A designed minibinder against an excisionase-family protein from Geodermatophilus africanus

A phenylalanine marks one end of the strand where the starting design met its target, an excisionase-family DNA binding domain-containing protein from Geodermatophilus africanus. The 64-residue binder paired its first strand with this one and laid a helix against the neighbouring helical surface. All structures and effects on binding described here were computed, and none was measured.

Target sequence: MKHWTTRLELDARVVESDRLVEVLGDYHPEVGLTLQGRAEVVITVVGESLRQALITAMAVVSEASEAEIFAVEIMPTEEFEGRRRLERVPHLLSVSEAAVALGISPQAIRQRLDIGTIAGTKIGSTWAIPQAEVHRLKAVAPKPAADRRANDGRR

Starting binder: SVEDLEIRLRRLPDGSVLARIEVEGLVLIKRFPPDGRSITAIAREIAEDIDAYIAEIFERAARQ

The predicted pose of the binder on its target:
């Protein structure tokens, strides 16, 4: 018996948080907002395989909400909880993740990494960018609409 | 029986979907073109074919 955690990003304009929590009760739902202002739903599903758990998660969330799903992430619950405990440690982003967060192209991110205007570390052939650096850059540039408390990244 | 399995799907601004499948530290990244399919439809396809994706991941690793 395995526990799988599924995290979904939904269109916040269509989501009714109280109803989602009520309908998804058996799956231990947590509902919040991402840094981009999307609704974030986290549930736990029991299943012998990721395939079974993912199908179940997509089905129950789709039944509970008509909101468009923009992202889904599924992994073993102990892996998910381990990553949560590390949130207070510097979180590293890929070039692609940083590009989404800053609203610019991955090529622009790479250019800025190359010239040093974005602080990053190259691990092998891959860049890693501290989330704090991305946050600093957002604070210097035009402010994003969902910068702080609206980002329900979890307590 | 694979314990270190995870899947991440994300809709990109151009409408495509980026899928990242990770098995025991090995990563496969696939881009699904912006053809109007929902994340739900793509996730179901990946879930139904997960053994094939896992085999592809290990086959690629064996070639290196």
């Amino acid at each position: 018996m395995k526990h799988w955690t599924t995290r979904l990003e939904l269109d916040a304009r269509v989501v009714e948080s109280d109803r989602l929590v009520e309908v998804l009760g058996d799956y231990h739902p947590e509902v919040g907002l991402t840094l981009q202002g999307r609704a974030e739903v986290v549930i736990t599903v029991v299943g012998e395989s990721l395939r079974q758990a993912l199908i179940t998660a997509m089905a129950v969330v789709s039944e509970a909400s008509e909101a468009e799903i923009f992202a889904v992430e599924i992994m073993p619950t102990e892996e998910f909880e381990g990553r949560r405990r590390l949130e207070r440690v510097p979180h590293l982003l890929s070039v692609s993740e940083a590009a989404v967060a800053l609203g610019i192209s991955p090529q622009a991110i790479r250019q800025r990494l190359d010239i040093g205007t974005i602080a990053g570390t190259k691990i092998g052939s891959t860049w890693a960018i501290p989330q704090a650096e991305v946050h600093r850059l957002k604070a210097v540039a035009p402010k994003p609409a969902a910068d702080r408390r609206a980002n329900d990244g979890r307590r | 029986s694979v314990e270190d399995l995870e899947i991440r799907l994300r809709r990109l601004p151009d409408g495509s979907v980026l899928a990242r499948i990770e098995v025991e530290g090995l990563v496969l990244i696939k881009r699904f073109p912006p053809d109007g399919r929902s994340i739900t439809a793509i996730a179901r396809e990946i879930a139904e074919d997960i053994d094939a994706y896992i085999a592809e991941i290990f086959e690629r690793a064996a070639r290196q």

Each candidate carried substitutions in the binder and was compared with the baseline, the best design up to that point.

(1) Changing isoleucine 7 to valine and arginine 11 to glutamate, both in the first strand, left the ranking essentially unchanged. Val7 kept its packing against target Leu50 and its backbone hydrogen bond to Ile74, against which it now also packed. Glu11 still paired with target Phe70 but brought a like charge near Glu68. The strand pairing persisted, and the starting design remained the baseline.

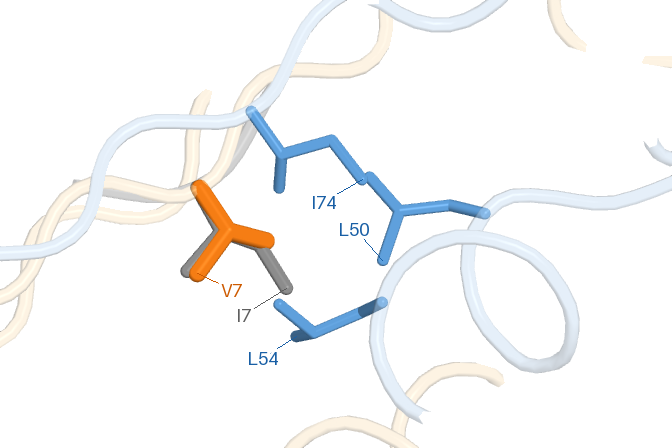
Isoleucine 7 to valine beside target Leu50, Leu54 and Ile74, with the old side chain gray, the new one orange and target residues blue. Throughout, dashed lines are the polar contacts of just the one model drawn; the text follows the consensus of the predictions, so the two can differ.

(2) The substitution of arginine 8 to glutamate ranked higher and became the baseline. Both side chains lay against target Glu73, so the new one introduced a like-charge pairing that would ordinarily be unfavourable. The gain may have been indirect, since binder Arg20 now formed a salt bridge with Glu73, and binder Glu3 formed another with target Lys2.

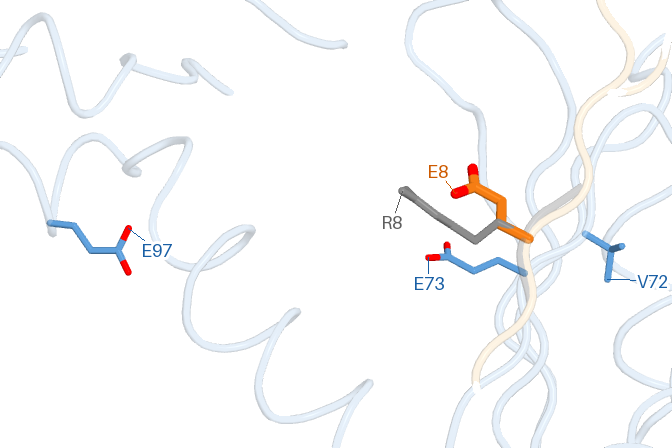
Arginine 8 to glutamate, with target Val72, Glu73 and Glu97.

(3) With arginine 10 to glutamate, predicted affinity was far lower. Arg10 had formed a salt bridge with target Glu9, despite the nearby positive charges of target Arg7 and Arg38. Glutamate only packed against Ala71, and both bridges gained in candidate 2 disappeared. The pairing with target Glu9 apparently mattered more than relief from the neighbouring arginines.

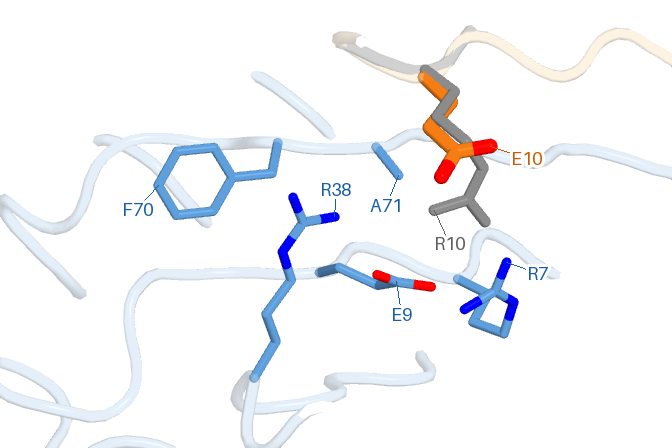
Arginine 10 to glutamate, with target Arg7, Glu9, Arg38, Phe70 and Ala71.

(4) Leucine 9 to aspartate, combined with glutamate 22 to alanine, ranked far lower. The complex could no longer be placed reliably. Leu9 had packed against target Val72 and shared a backbone hydrogen bond with it, whereas Glu22, in the second strand, had only grazed target Arg83. A charge beside the valine was the likelier cause, although the substitutions were not separated.

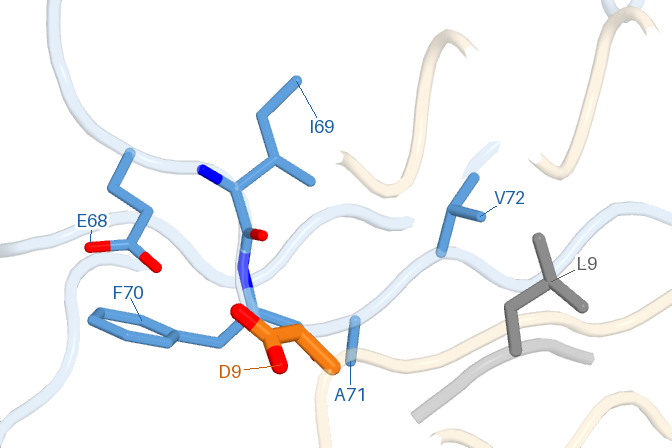
Leucine 9 to aspartate, overlaid on the earlier design's pose, with target residues Glu68 to Val72.

(5) In the binder helix, alanine 47 to proline was predicted to diminish binding. Alanine had rested against target Arg51, which proline scarcely reached, and binder Ile39 lost its packing on target Val72. Proline lacks the amide hydrogen needed for regular helical bonding and may have disturbed the seating of the helix.

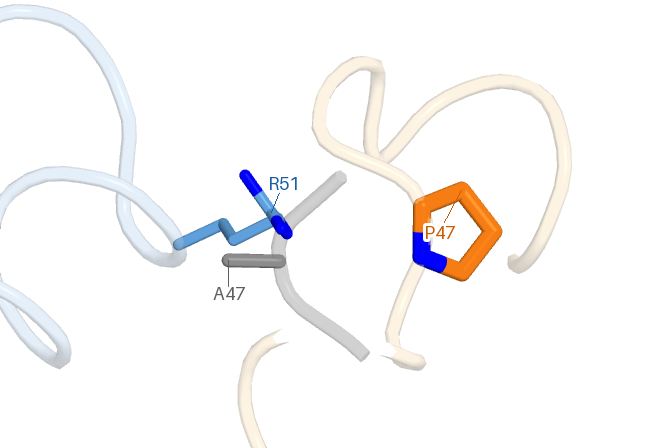
Alanine 47 to proline near target Arg51, with the old binder overlaid on the new pose.

(6) A candidate carrying glutamate 8 to lysine and leucine 9 to lysine ranked far below the baseline. No dependable arrangement emerged to replace the old contacts with target Glu73 and Val72. Lys8 might have complemented Glu73, but Lys9 again put a charge where leucine had met a nonpolar side chain.

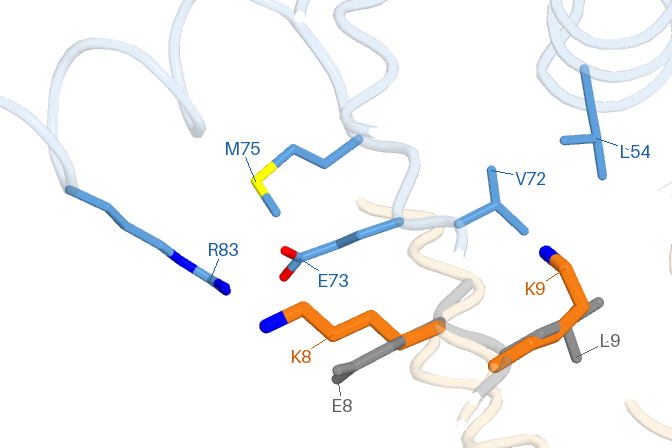
Glutamate 8 and leucine 9 to lysine, overlaid on the earlier design's pose, with target Leu54, Val72, Glu73, Met75 and Arg83.

(7) On its own, leucine 9 to glutamate gave a far lower predicted affinity. The binding pose was again uncertain, showing that one charged substitution here was sufficient. Together with candidates 4 and 6, this suggested that the surface around target Val72 could not accommodate a charge of either sign, probably because of the cost of shedding its water.

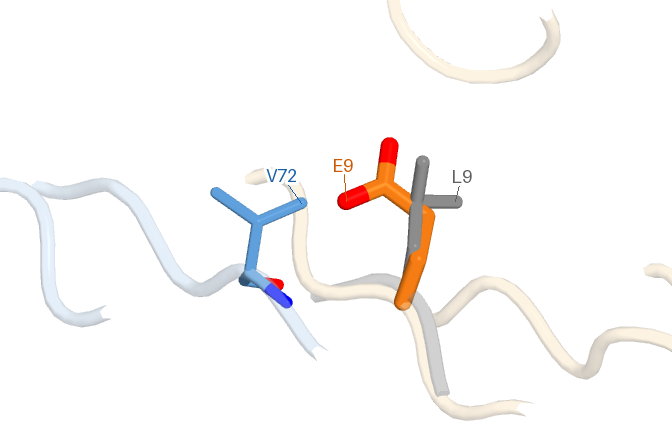
Leucine 9 to glutamate beside target Val72, overlaid on the earlier design's pose.

(8) Glutamate 3 to aspartate, together with isoleucine 7 to valine, was predicted to boost binding greatly, and this candidate became the baseline. In the N-terminal loop, Asp3 lost the bridge to target Lys2 and only brushed Pro76, while Val7 retained the contacts with target Leu50 and Ile74. The new interactions arose in the helix, where binder Thr40 hydrogen-bonded to target Ser62 and binder Ile50 packed against target Arg51. A small repositioning may have been responsible, but neither substitution could be credited alone. Val7 had brought no evident gain alongside Glu11 in candidate 1.

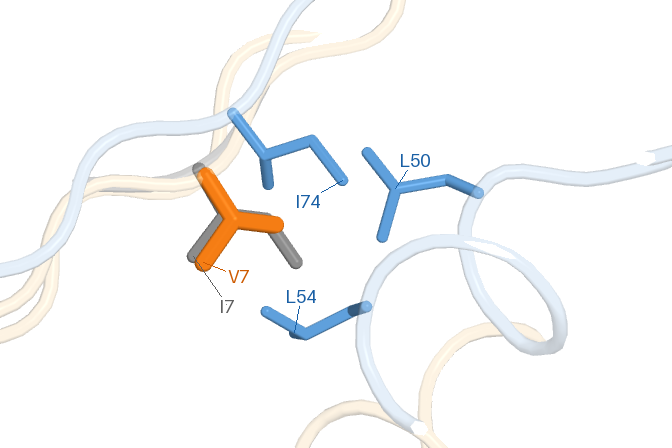
Isoleucine 7 to valine, with target Leu50, Leu54 and Ile74.

(9) The pair valine 7 to leucine and glutamate 8 to lysine ranked lower. Leu7 preserved the contacts with target Leu50 and Ile74. Lys8 still lay against target Glu73, but without a salt bridge, and came near the positive charge of target Arg7. The links from binder Arg20 to Glu73 and from binder Thr40 to Ser62 were lost, which may have accounted for the decline.

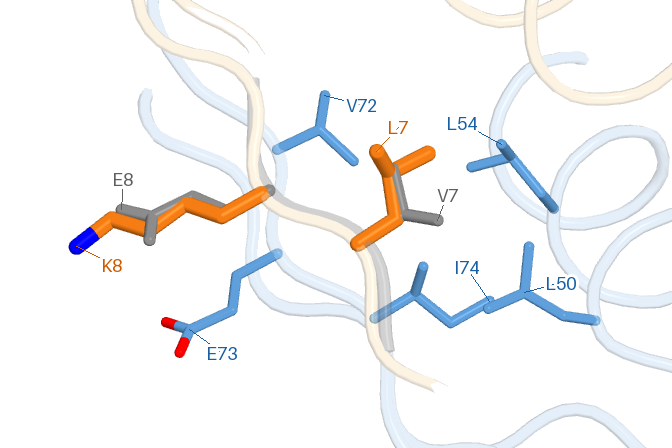
Valine 7 to leucine and glutamate 8 to lysine, with target Leu50, Leu54, Val72, Glu73 and Ile74.

(10) Two helix substitutions, glutamate 48 to tryptophan and isoleucine 50 to glutamate, were predicted to diminish binding sharply. Like its predecessor, Trp48 made only marginal contact with the target. Glu50 exchanged the isoleucine's packing against target Arg51 for a hydrogen bond to that residue's backbone, and binder Thr40 again lost its bond to Ser62. The nonpolar stem of Arg51 may have been better served by isoleucine, although a contribution from the tryptophan could not be excluded.

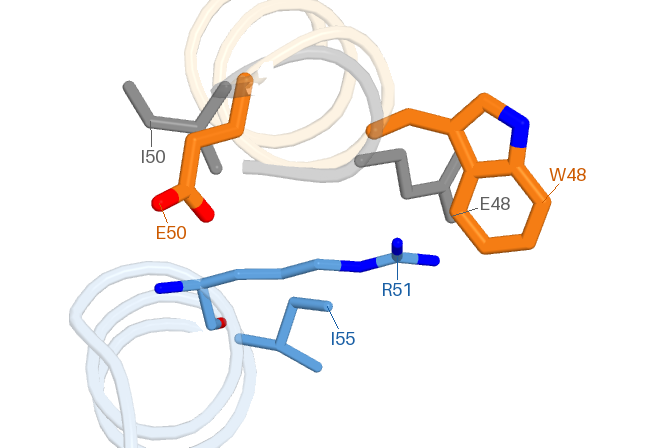
Isoleucine 50 to glutamate and glutamate 48 to tryptophan, with target Arg51 and Ile55.

(11) Predicted affinity was lower for arginine 10 to lysine. Although it conserved the charge, lysine formed no bridge to target Glu9 and only skimmed Phe70 and Ala71. This position therefore seemed to need the reach and hydrogen-bonding geometry of the guanidinium group as well as its charge.

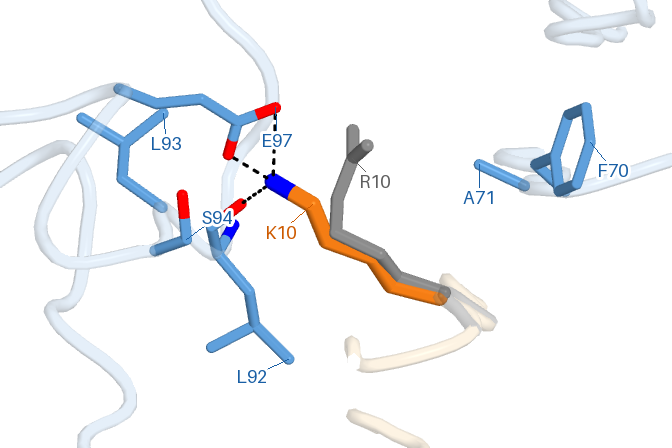
Arginine 10 to lysine, with the old binder overlaid on the new pose, showing target Phe70, Ala71, Leu92, Leu93, Ser94 and Glu97.

(12) Isoleucine 39 to methionine with arginine 44 to valine ranked higher, and both helix substitutions were carried forward. Met39 kept the packing on target Ile69 and Phe70 and extended it to Val72, against which binder Leu9 no longer packed. Arg44 had hardly reached target Ala59, and Val44 made no lasting contact. The longer, flexible methionine plausibly fitted this hydrophobic patch better, though its effect was not isolated. The bridge from binder Arg20 to Glu73 disappeared despite the gain, so it was apparently dispensable.

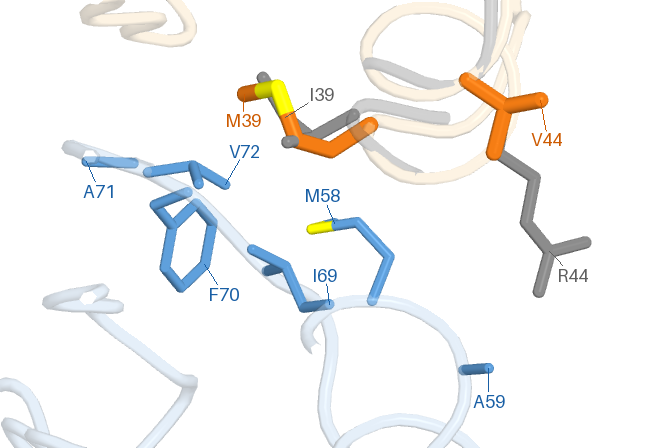
Isoleucine 39 to methionine and arginine 44 to valine, with target Met58, Ala59 and Ile69 to Val72.

(13) Combining leucine 9 to valine with arginine 10 to phenylalanine lowered predicted affinity. Val9 maintained the backbone hydrogen bond to target Val72, but Phe10 gave up the bridge to target Glu9 and packed on Ala71 instead. Binder Met39 also lost contact with Phe70 and Val72. The result agreed with the earlier replacements of Arg10, while the modelled pose survived a nonpolar substitution at position 9.

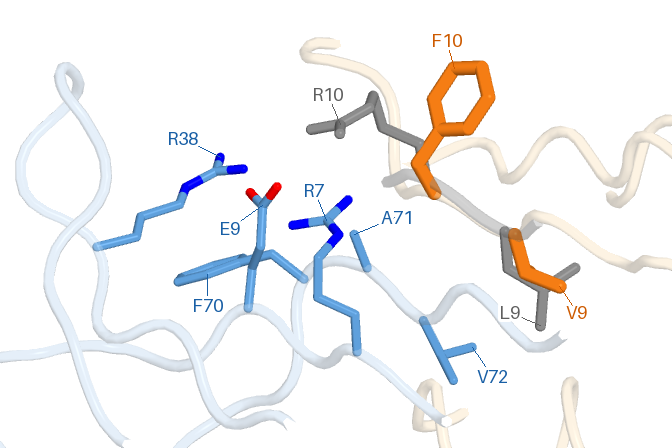
Arginine 10 to phenylalanine and leucine 9 to valine, with target Arg7, Glu9, Arg38, Phe70, Ala71 and Val72.

(14) Glutamate 48 to lysine ranked about level with the baseline and was not retained. Both side chains made only glancing contact with target Arg51 and Ile55, consistent with a peripheral position where charge mattered little.

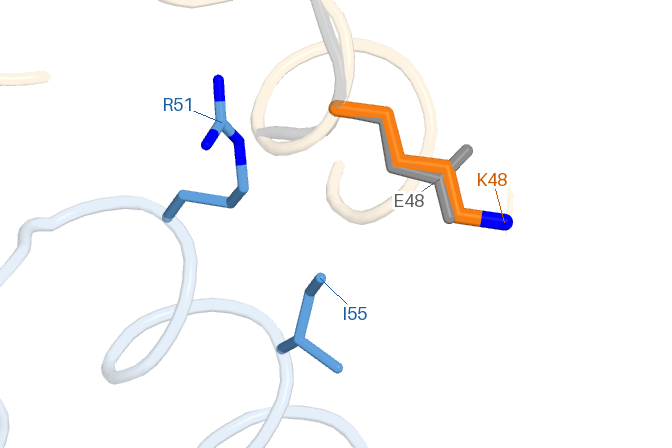
Glutamate 48 to lysine, with target Arg51 and Ile55.

(15) The ranking was far lower with valine 7 to glutamine and isoleucine 50 to tyrosine. The candidate had no reliable pose. Val7 had packed on target Leu50, and binder Ile50 on target Arg51. Either a polar amide against the leucine or a bulky ring against the arginine could have disrupted the fit.

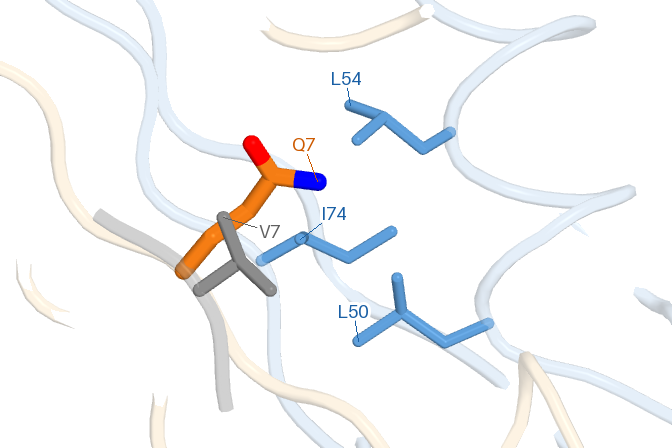
Valine 7 to glutamine, overlaid on the earlier design's pose, with target Leu50, Leu54 and Ile74.

(16) Aspartate 3 to glutamate and alanine 47 to aspartate together gave a far lower predicted affinity. The binder's placement became uncertain. In this baseline Asp3 had bridged to target Lys2, as Glu3 had in candidate 2. Ala47 had fitted against target Arg51, Leu54 and Ile55, with a backbone hydrogen bond to Arg51. A larger, charged group in that mostly nonpolar space was the more probable cause.

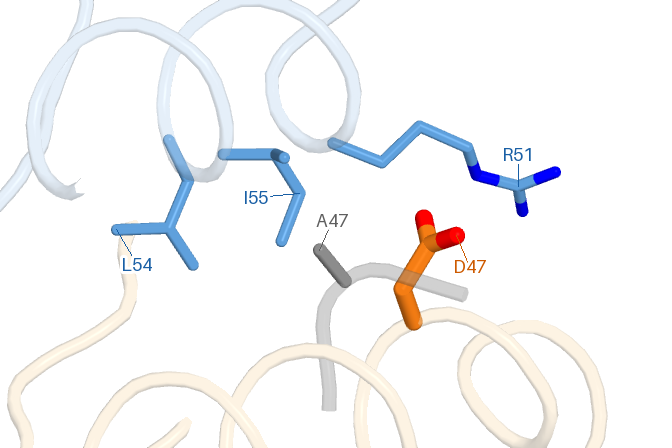
Alanine 47 to aspartate, with target Arg51, Leu54 and Ile55.

The best design overall was candidate 12, which ranked far above the start and had a confidently predicted interface. It differed from the start by Asp3, Val7, Glu8, Met39 and Val44.

Final binder: SVDDLEVELRRLPDGSVLARIEVEGLVLIKRFPPDGRSMTAIAVEIAEDIDAYIAEIFERAARQ

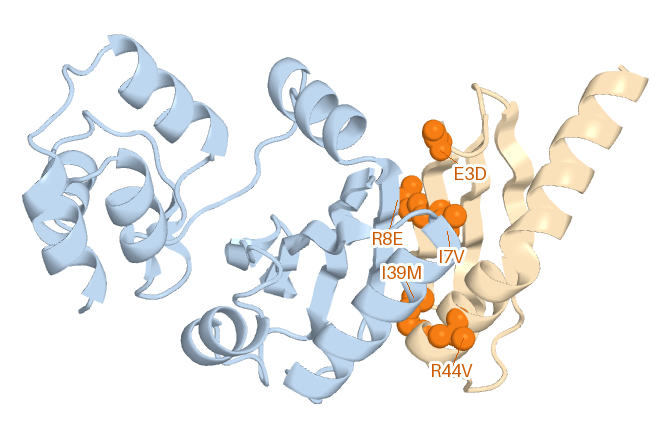
The final complex, with the target pale blue, the binder pale orange and side chains that differ from the start as orange spheres.

For this target, the predictions favoured a binder strand whose positions 7, 9 and 11 paired through the backbone with target Ile74, Val72 and Phe70. Nonpolar side chains suited positions 7 and 9, and arginine at position 10, bridging to target Glu9, outranked every replacement tried. Glutamate was preferred to arginine at position 8 despite the adjacent target Glu73. In the best design, binder Asp3 and Glu6 also bridged to target Lys2 and Arg83.

On the helix, the favoured arrangement placed methionine at position 39 against target Ile69, Phe70 and Val72, threonine at 40 beside Ser62, alanine at 47 against Leu54 and Ile55, and isoleucine at 50 along Arg51. Position 48 tolerated either charge. The predictions argued against a charge at position 9, the loss of Arg10 and proline at 47. On the weaker evidence of paired substitutions, they also disfavoured glutamine at 7, aspartate at 47 and glutamate or tyrosine at 50.